The target is a DUF4258 domain-containing protein from Planctomycetota.

Target sequence: MNLHDALIDWDEPDDENSNTGHIAEHGLTPDEVESALFDGDTTFDVSDSSGRPIAFGKTVTGRFIAIVFEVLNIADPLIVRPITAYEVSEPRK

Starting antibody Fv, with heavy (HC) and light (LC) chains each numbered sequentially: VH: QVQLQESGAEVMKPGASVKISCKATGYTFRRYYMEWVKQRPGHGLEWIGEINPKSGNTYYNEKFKGKATFTADTSSNTAYMQLSSLTSEDSAVYYCARMSFTNAYWGQGTTLTVSS VL: DIELTQSPATLSVTPGDSVSLSCRASQSISLFLHWYQQKSHESPRLLIKYATSLQSGIPSRFSGSGSGTDFTLSINSVETEDFGMYFCQQFLSRPYTFGGGTKLEIK

Modelled complex:
């Protein structure tokens, strides 16, 4: 199960409290986050702190990341908004 | 228009193997996992596992490891499930399906009967 | 594995009645739940996606609600074409699992 059909909702890079800014604080780009969201091996869980969905996936650049996101629209089109993302240790092989 | 066409019904003897096909049309085959689901009367729906047609990566429900083997042929847009060492417990309807956040498309089902 | 428990197992109603079908997850699955209808000798048909969103082409008498662990499929004014089996399915984590189903039958 993956999100490759989704449109990803990104703020302008210079917007205050932008999600592009939040992921940039962790050294990640929108392209990296999208590649992990669109990866077929990406898994999902629920954030303990926020109740939001979390995706765990590998970027095309070889990084394993966690992505906290929300679903803004489920159909026509599917729209997903990344809230934040950060690199994490890949679980056992 | 998404369509999944499965191979026809099979009658098999215990101990044999069978290969069920699922031909996909109406979408980009390699972009979506193909799911396999078993349905027996009284046992509901059981997820067997899935294959990524692009990479060939497979994920099996632990209950079906060693029983089911998935392959996919991107040149023919066809997914396959092989069931080995058949027993009467393998008698069921088997579905291929394409599932996502926004949709689920199901094959028509393949009835497998395993009898002596 | 995430278990989905559907109740009741059978629901006998007269056309025109309104009904609710329950699906309960053994752990939180957020909104990662689909509802399916399956009529006799047919493949499952998606009714409600992502717990609450009505699938295109499905009559508006169907609705889904809930999140986390408790989910409900509601049918306002059941029609004769609605009789059959109803399944919930979680798609949060592998192995994906289905509820045992609720049979909606004519009284």
């Amino acid at each position: 199960m993956n999100l490759h059909d989704a449109l990803i909702d990104w703020d302008e890079p210079d917007d205050e409290n932008s999600n592009t800014g939040h992921i940039a604080e962790h050294g990640l780009t929108p392209d990296e986050v999208e590649s992990a969201l669109f990866d077929g091996d990406t898994t999902f869980d629920v954030s303990d702190s926020s109740g939001r969905p979390i995706a765990f996936g590998k970027t095309v650049t070889g990084r394993f990341i966690a992505i906290v996101f929300e679903v803004l629209n489920i159909a026509d089109p599917l729209i997903v908004r990344p809230i934040t993302a950060y690199e994490v240790s890949e679980p056992r092989k | 228009q998404v369509q999944l066409q499965e191979s026809g019904a099979e009658v098999m003897k215990p101990g044999a193997s069978v290969k069920i096909s699922c031909k996909a049309t109406g979408y980009t085959f390699r972009r979506y996992y193909m799911e396999w689901v078993k349905q027996r009367p009284g046992h509901g729906l059981e997820w067997i596992g899935e294959i990524n047609p692009k990479s060939g990566n497979t994920y099996y429900n632990e209950k079906f490891k060693g029983k089911a083997t998935f392959t996919a042929d991107t040149s023919s847009n066809t997914a396959y499930m092989q069931l080995s060492s058949l027993t009467s417990e393998d008698s069921a309807v088997y579905y291929c399906a394409r599932m996502s956040f926004t949709n689920a498309y199901w094959g028509q089902g393949t009835t497998l009967t395993v009898s002596s | 594995d995430i278990e989905l428990t559907q109740s009741p197992a059978t629901l006998s109603v007269t056309p025109g009645d309104s009904v609710s079908l329950s699906c309960r997850a053994s752990q939180s699955i957020s909104l990662f739940l689909h509802w399916y209808q399956q009529k006799s000798h047919e493949s499952p048909r998606l009714l409600i996606k992502y717990a609450t969103s009505l699938q295109s082409g499905i009559p508006s008498r169907f609705s889904g609600s809930g999140s986390g662990t408790d989910f409900t499929l509601s049918i306002n004014s059941v029609e004769t074409e609605d009789f059959g089996m109803y399944f919930c399915q979680q798609f949060l984590s592998r192995p994906y699992t289905f509820g045992g189903g609720t049979k909606l039958e004519i009284k």

All structures and binding effects here are predictions from computer models, not measurements.

Is the HC Y33L candidate predicted to be a poorer binder than the starting design? No, a far better one, and it becomes the parent. In CDR-H1, HC Y33 hydrogen-bonds to the target's D41 and G40 backbone, whereas leucine only grazes M1 and G40. The HC R31 salt bridge to target D5 also goes, but HC N52 and HC N57 now engage D41. Removing the bulky ring may let CDR-H2 settle against that loop.

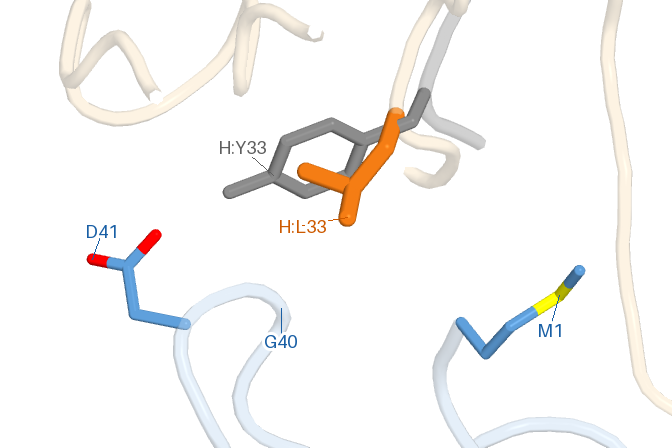
HC Y33L near target M1, G40 and D41, with the old side chain gray, the new one orange and target residues blue. The close-ups each come from a single predicted structure, whose polar contacts are dashed; the discussion ignores those that don't recur across predictions.

Is a candidate with HC S55D, HC N57R, LC Q89F and LC S93Y expected to bind worse than the parent? Yes, far worse, and the model cannot place it reliably. The mutations remove HC N57's hydrogen bond to target D41 and put a negative charge near that aspartate. Either could hurt, as could the new CDR-L3 rings.

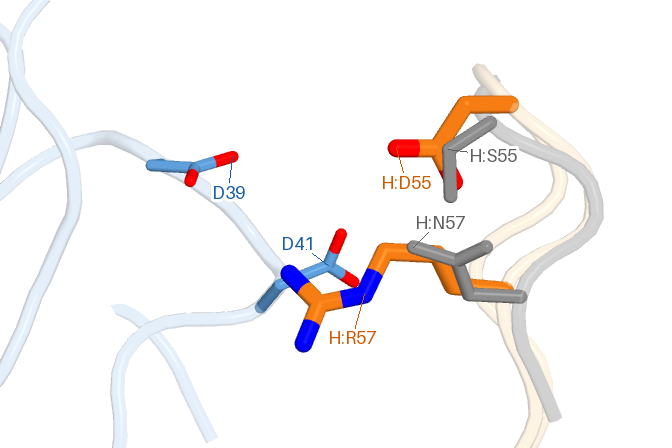
HC N57R and HC S55D, drawn on the parent's pose, with target D39 and D41.

Would HC L33N likely compromise the antibody's hold? Unlikely; the predicted hold tightens greatly, making this the new parent. Where leucine hardly reached the target, asparagine rests against G40 and hydrogen-bonds to its backbone. HC N52 also meets G40, and HC E50 bonds to the target's M1 backbone. Asparagine seems to offer a bond like tyrosine's without the bulk.

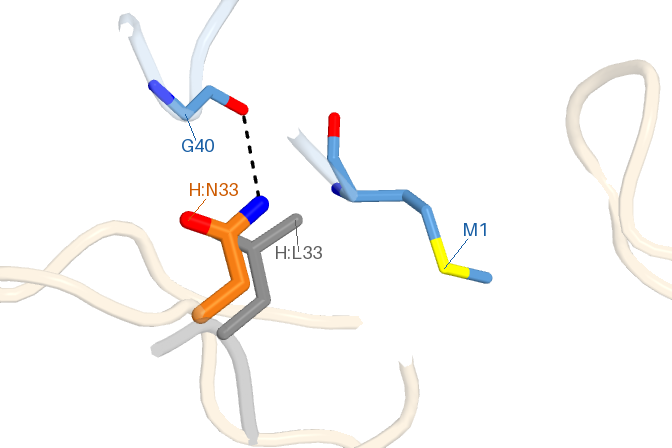
HC L33N with target M1 and G40.

Does HC T102I make a poorer predicted binder? No, an equivalent one, so the parent stays. In CDR-H3, isoleucine keeps threonine's contacts with the hydrophobic target residues I74 and L78 and also reaches D5. HC N52 gains a hydrogen bond to target D39 while HC E50 loses its bond to M1, perhaps an even trade.

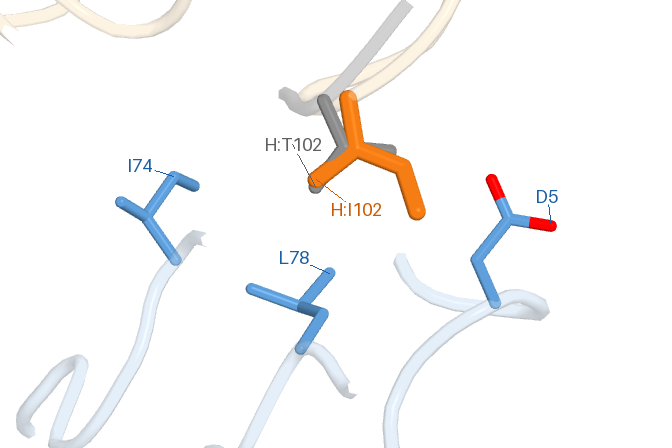
HC T102I with target D5, I74 and L78.

Is the HC S100T candidate going to bind worse? No, about equally in the model, and it is not kept. This CDR-H3 serine only brushes target M1 and D5, and threonine adds just a glancing contact with N2. New contacts elsewhere, including a salt bridge from LC K49 to target D76, bring no clear benefit.

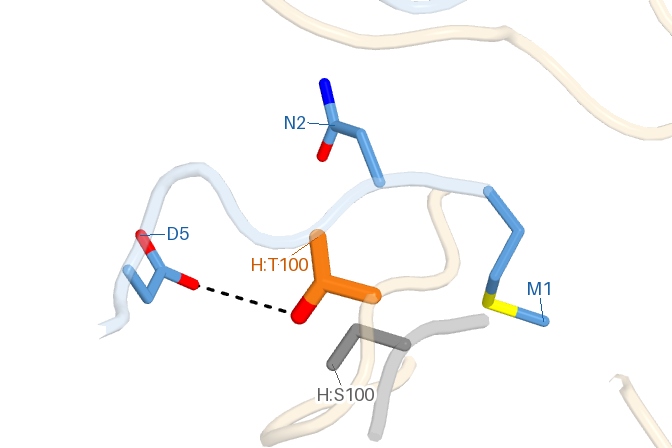
HC S100T with target M1, N2 and D5.

Would LC S30N likely loosen the hold? Unlikely; the predicted hold stays about the same, and so does the parent. The CDR-L1 serine skims target V46 and G51, while asparagine hydrogen-bonds to the G51 backbone. A bond at the rim may be worth little more than the bond to water it replaces.

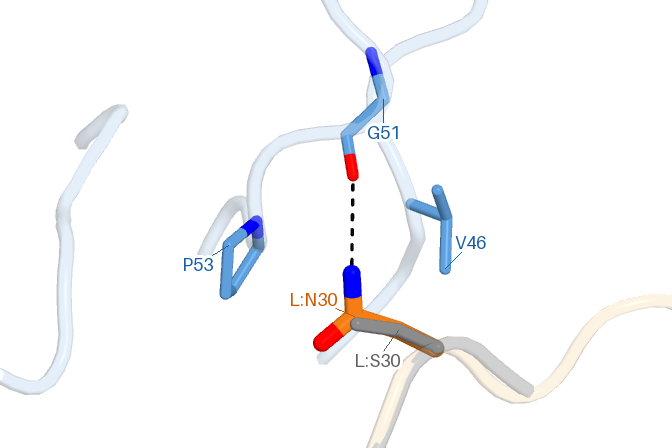
LC S30N with target V46, G51 and P53.

Do HC R30T, HC R31N, HC T102I and HC N103D together make a poorer predicted binder? No, a better one, and all four carry forward. HC N31 keeps arginine's backbone bond to target N2 and adds a hydrogen bond to H4. HC I102 reaches target D5, HC S100 now bonds to it, and HC N52 bonds to D39, though HC E50 loses its bond to M1. HC position 30 has no lasting contact before or after, and HC D103 brings a like charge near D5. The bond to H4 may help, but no single mutation can be credited.

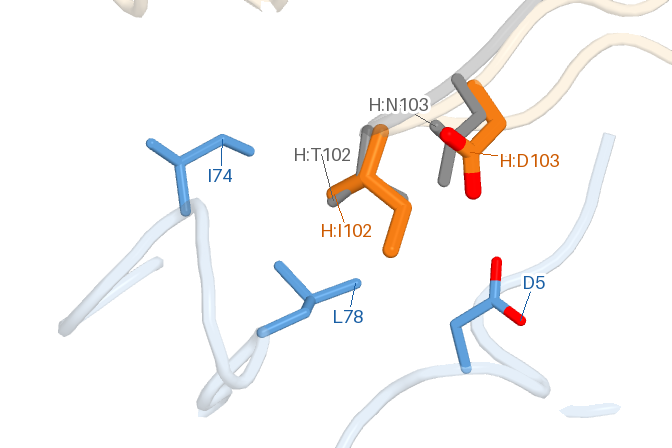
HC T102I and HC N103D with target D5, I74 and L78.

Is the HC I102R candidate expected to bind worse? Yes, far worse, and it is dropped. Arginine forms a salt bridge with target D76 but gives up I74, while HC Y32 and HC S100 lose contacts with D5. A long, charged side chain probably fits this hydrophobic patch too poorly for a salt bridge to compensate.

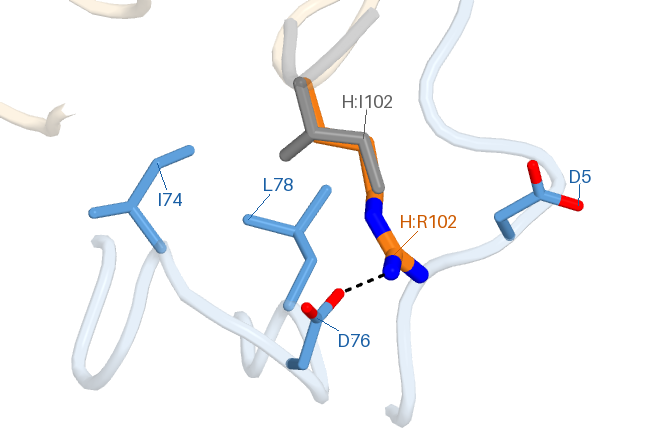
HC I102R with target D5, I74, D76 and L78.

Would HC Y59F likely compromise the hold? Unlikely; the modelled hold is much the same, and the parent keeps tyrosine. Losing the hydroxyl removes a hydrogen bond to target D41, but the ring still lies against it. With other CDR-H2 residues bonding to D41, this bond looks dispensable.

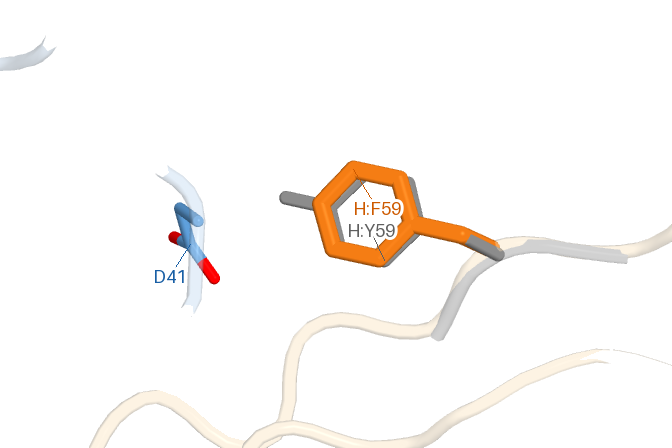
HC Y59F with target D41.

Is a candidate with HC N57E, HC I102F, LC S30E and LC L92S predicted to be a poorer binder? Yes, far poorer, with no dependable docked structure, and it is set aside. Glutamate replaces a hydrogen-bond partner of target D41 with a like charge. Phenylalanine may crowd target I74 and L78, and serine removes the leucine that covered F44, D45 and V46. Their separate effects are unknown.

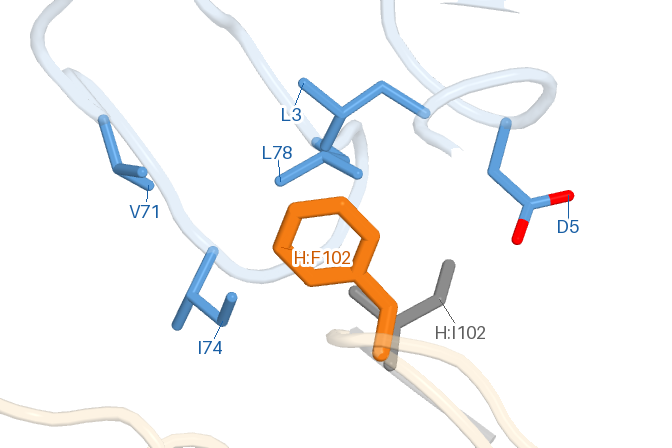
HC I102F, drawn on the parent's pose, with target L3, D5, V71, I74 and L78.

Is LC S30N going to bind worse on the current parent? No, about equally again in the prediction, and it is not adopted. Asparagine once more swaps a faint contact with target V46 for a bond to the G51 backbone, suggesting that this edge matters little.

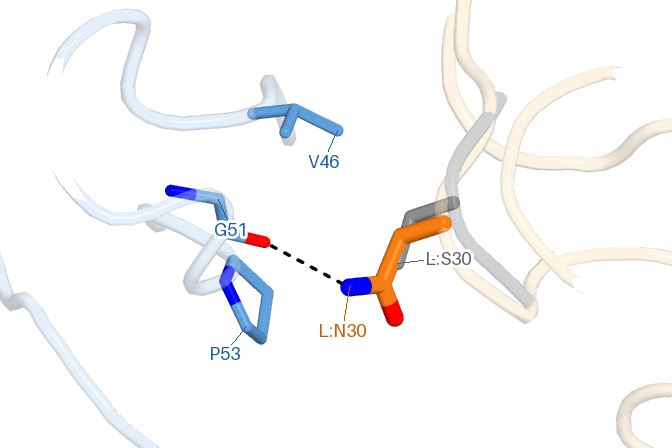
LC S30N with target V46, G51 and P53.

Would HC S100K likely weaken the hold? Yes, the predicted hold weakens, so serine stays. Lysine gives up the hydrogen bond to target D5 and lies against M1 without forming a salt bridge. HC M99 loses M1, and HC F101 moves from target N2 and F44 to M1, V71 and I74. Since threonine was tolerated, lysine's length or charge probably unsettles CDR-H3.

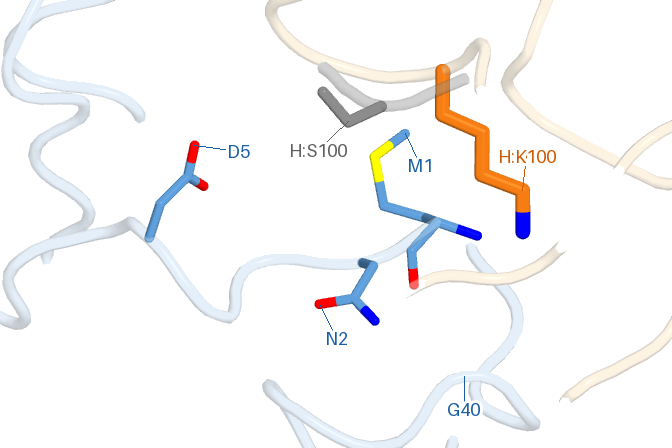
HC S100K with target M1, N2, D5 and G40.

Is the HC I102T reversion a poorer predicted binder? No, an equivalent one, and isoleucine remains. Threonine still touches target I74 and L78, although its neighbor HC S100 no longer bonds to D5 and it does not reach D5 itself. Either compact, branched residue seems to suffice, so the earlier four-mutation gain probably came from the other three.

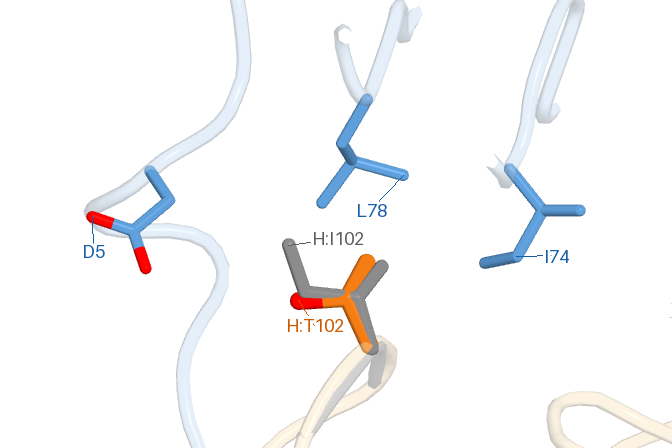
HC I102T with target D5, I74 and L78.

Is a candidate with HC N31Y, HC Y32P, HC N33Q and HC S55T expected to bind worse? Yes, far worse, and it is discarded. HC Q33 and HC T55 keep their predecessors' bonds to target G40 and D41. However, HC Y31 and HC P32 retain only contact with H4, losing the hydrogen bonds to N2, H4 and D5. CDR-H2 also loses bonds to D39 and D41. Proline may distort CDR-H1, but it was not tried alone.

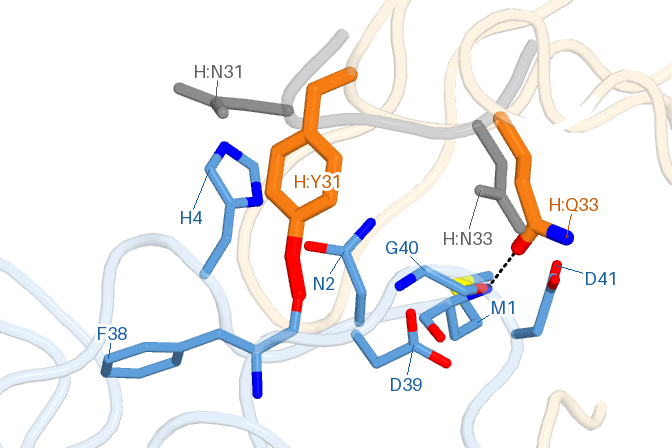
HC N33Q and HC N31Y with target M1, N2, H4, F38, D39, G40 and D41.

Would LC S53T likely compromise the hold? Unlikely; the computed hold hardly changes, and the parent stands. Both small residues lie against target I74 from CDR-L2. Neither the extra methyl nor a new contact between HC F101 and target M1 appears to add much.

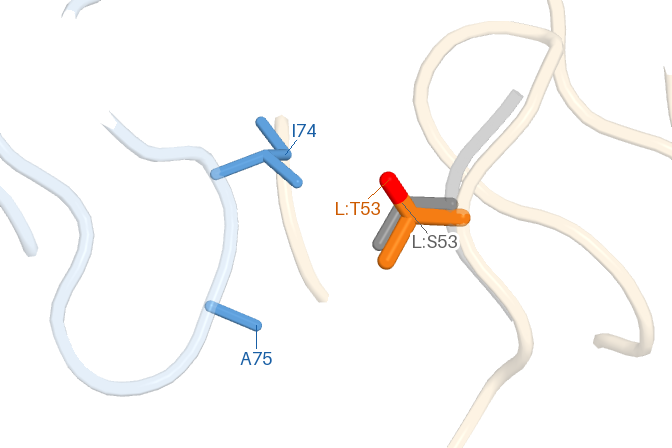
LC S53T with target I74 and A75.

The best design overall carries HC R30T, R31N, Y33N, T102I and N103D with an unchanged LC, and is predicted to bind far better than the starting antibody.

Final sequence: VH: QVQLQESGAEVMKPGASVKISCKATGYTFTNYNMEWVKQRPGHGLEWIGEINPKSGNTYYNEKFKGKATFTADTSSNTAYMQLSSLTSEDSAVYYCARMSFIDAYWGQGTTLTVSS VL: DIELTQSPATLSVTPGDSVSLSCRASQSISLFLHWYQQKSHESPRLLIKYATSLQSGIPSRFSGSGSGTDFTLSINSVETEDFGMYFCQQFLSRPYTFGGGTKLEIK

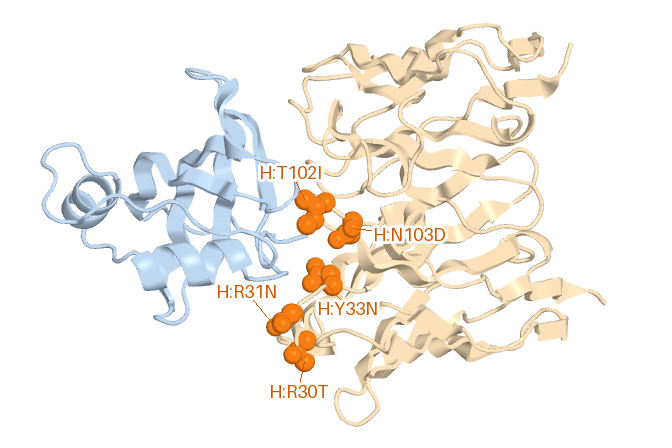
The final complex, with the target pale blue, the antibody pale orange and side chains that differ from the start as orange spheres.

Against the target's acidic D39–D41 loop, the predictions favor compact, neutral hydrogen-bonding residues, most clearly asparagine at HC 33, alongside HC N52, S55 and N57. At the target's N-terminus, they favor HC N31 and Y32 bonding to N2, H4 and D5, with a small residue at HC 100.

The target's hydrophobic surface is met by nonpolar and aromatic side chains: HC M99, LC F91 and LC Y96 on M1; HC F101, LC F32 and LC L92 around F44; and LC Y50 on V71 and I74. Against I74 and L78, the models favor isoleucine or threonine at HC 102.

The predictions argue against lysine at HC 100 and arginine at HC 102, despite the acidic residues nearby. Acids facing target D41 and proline in CDR-H1 also merit caution, though they were only tried alongside other mutations.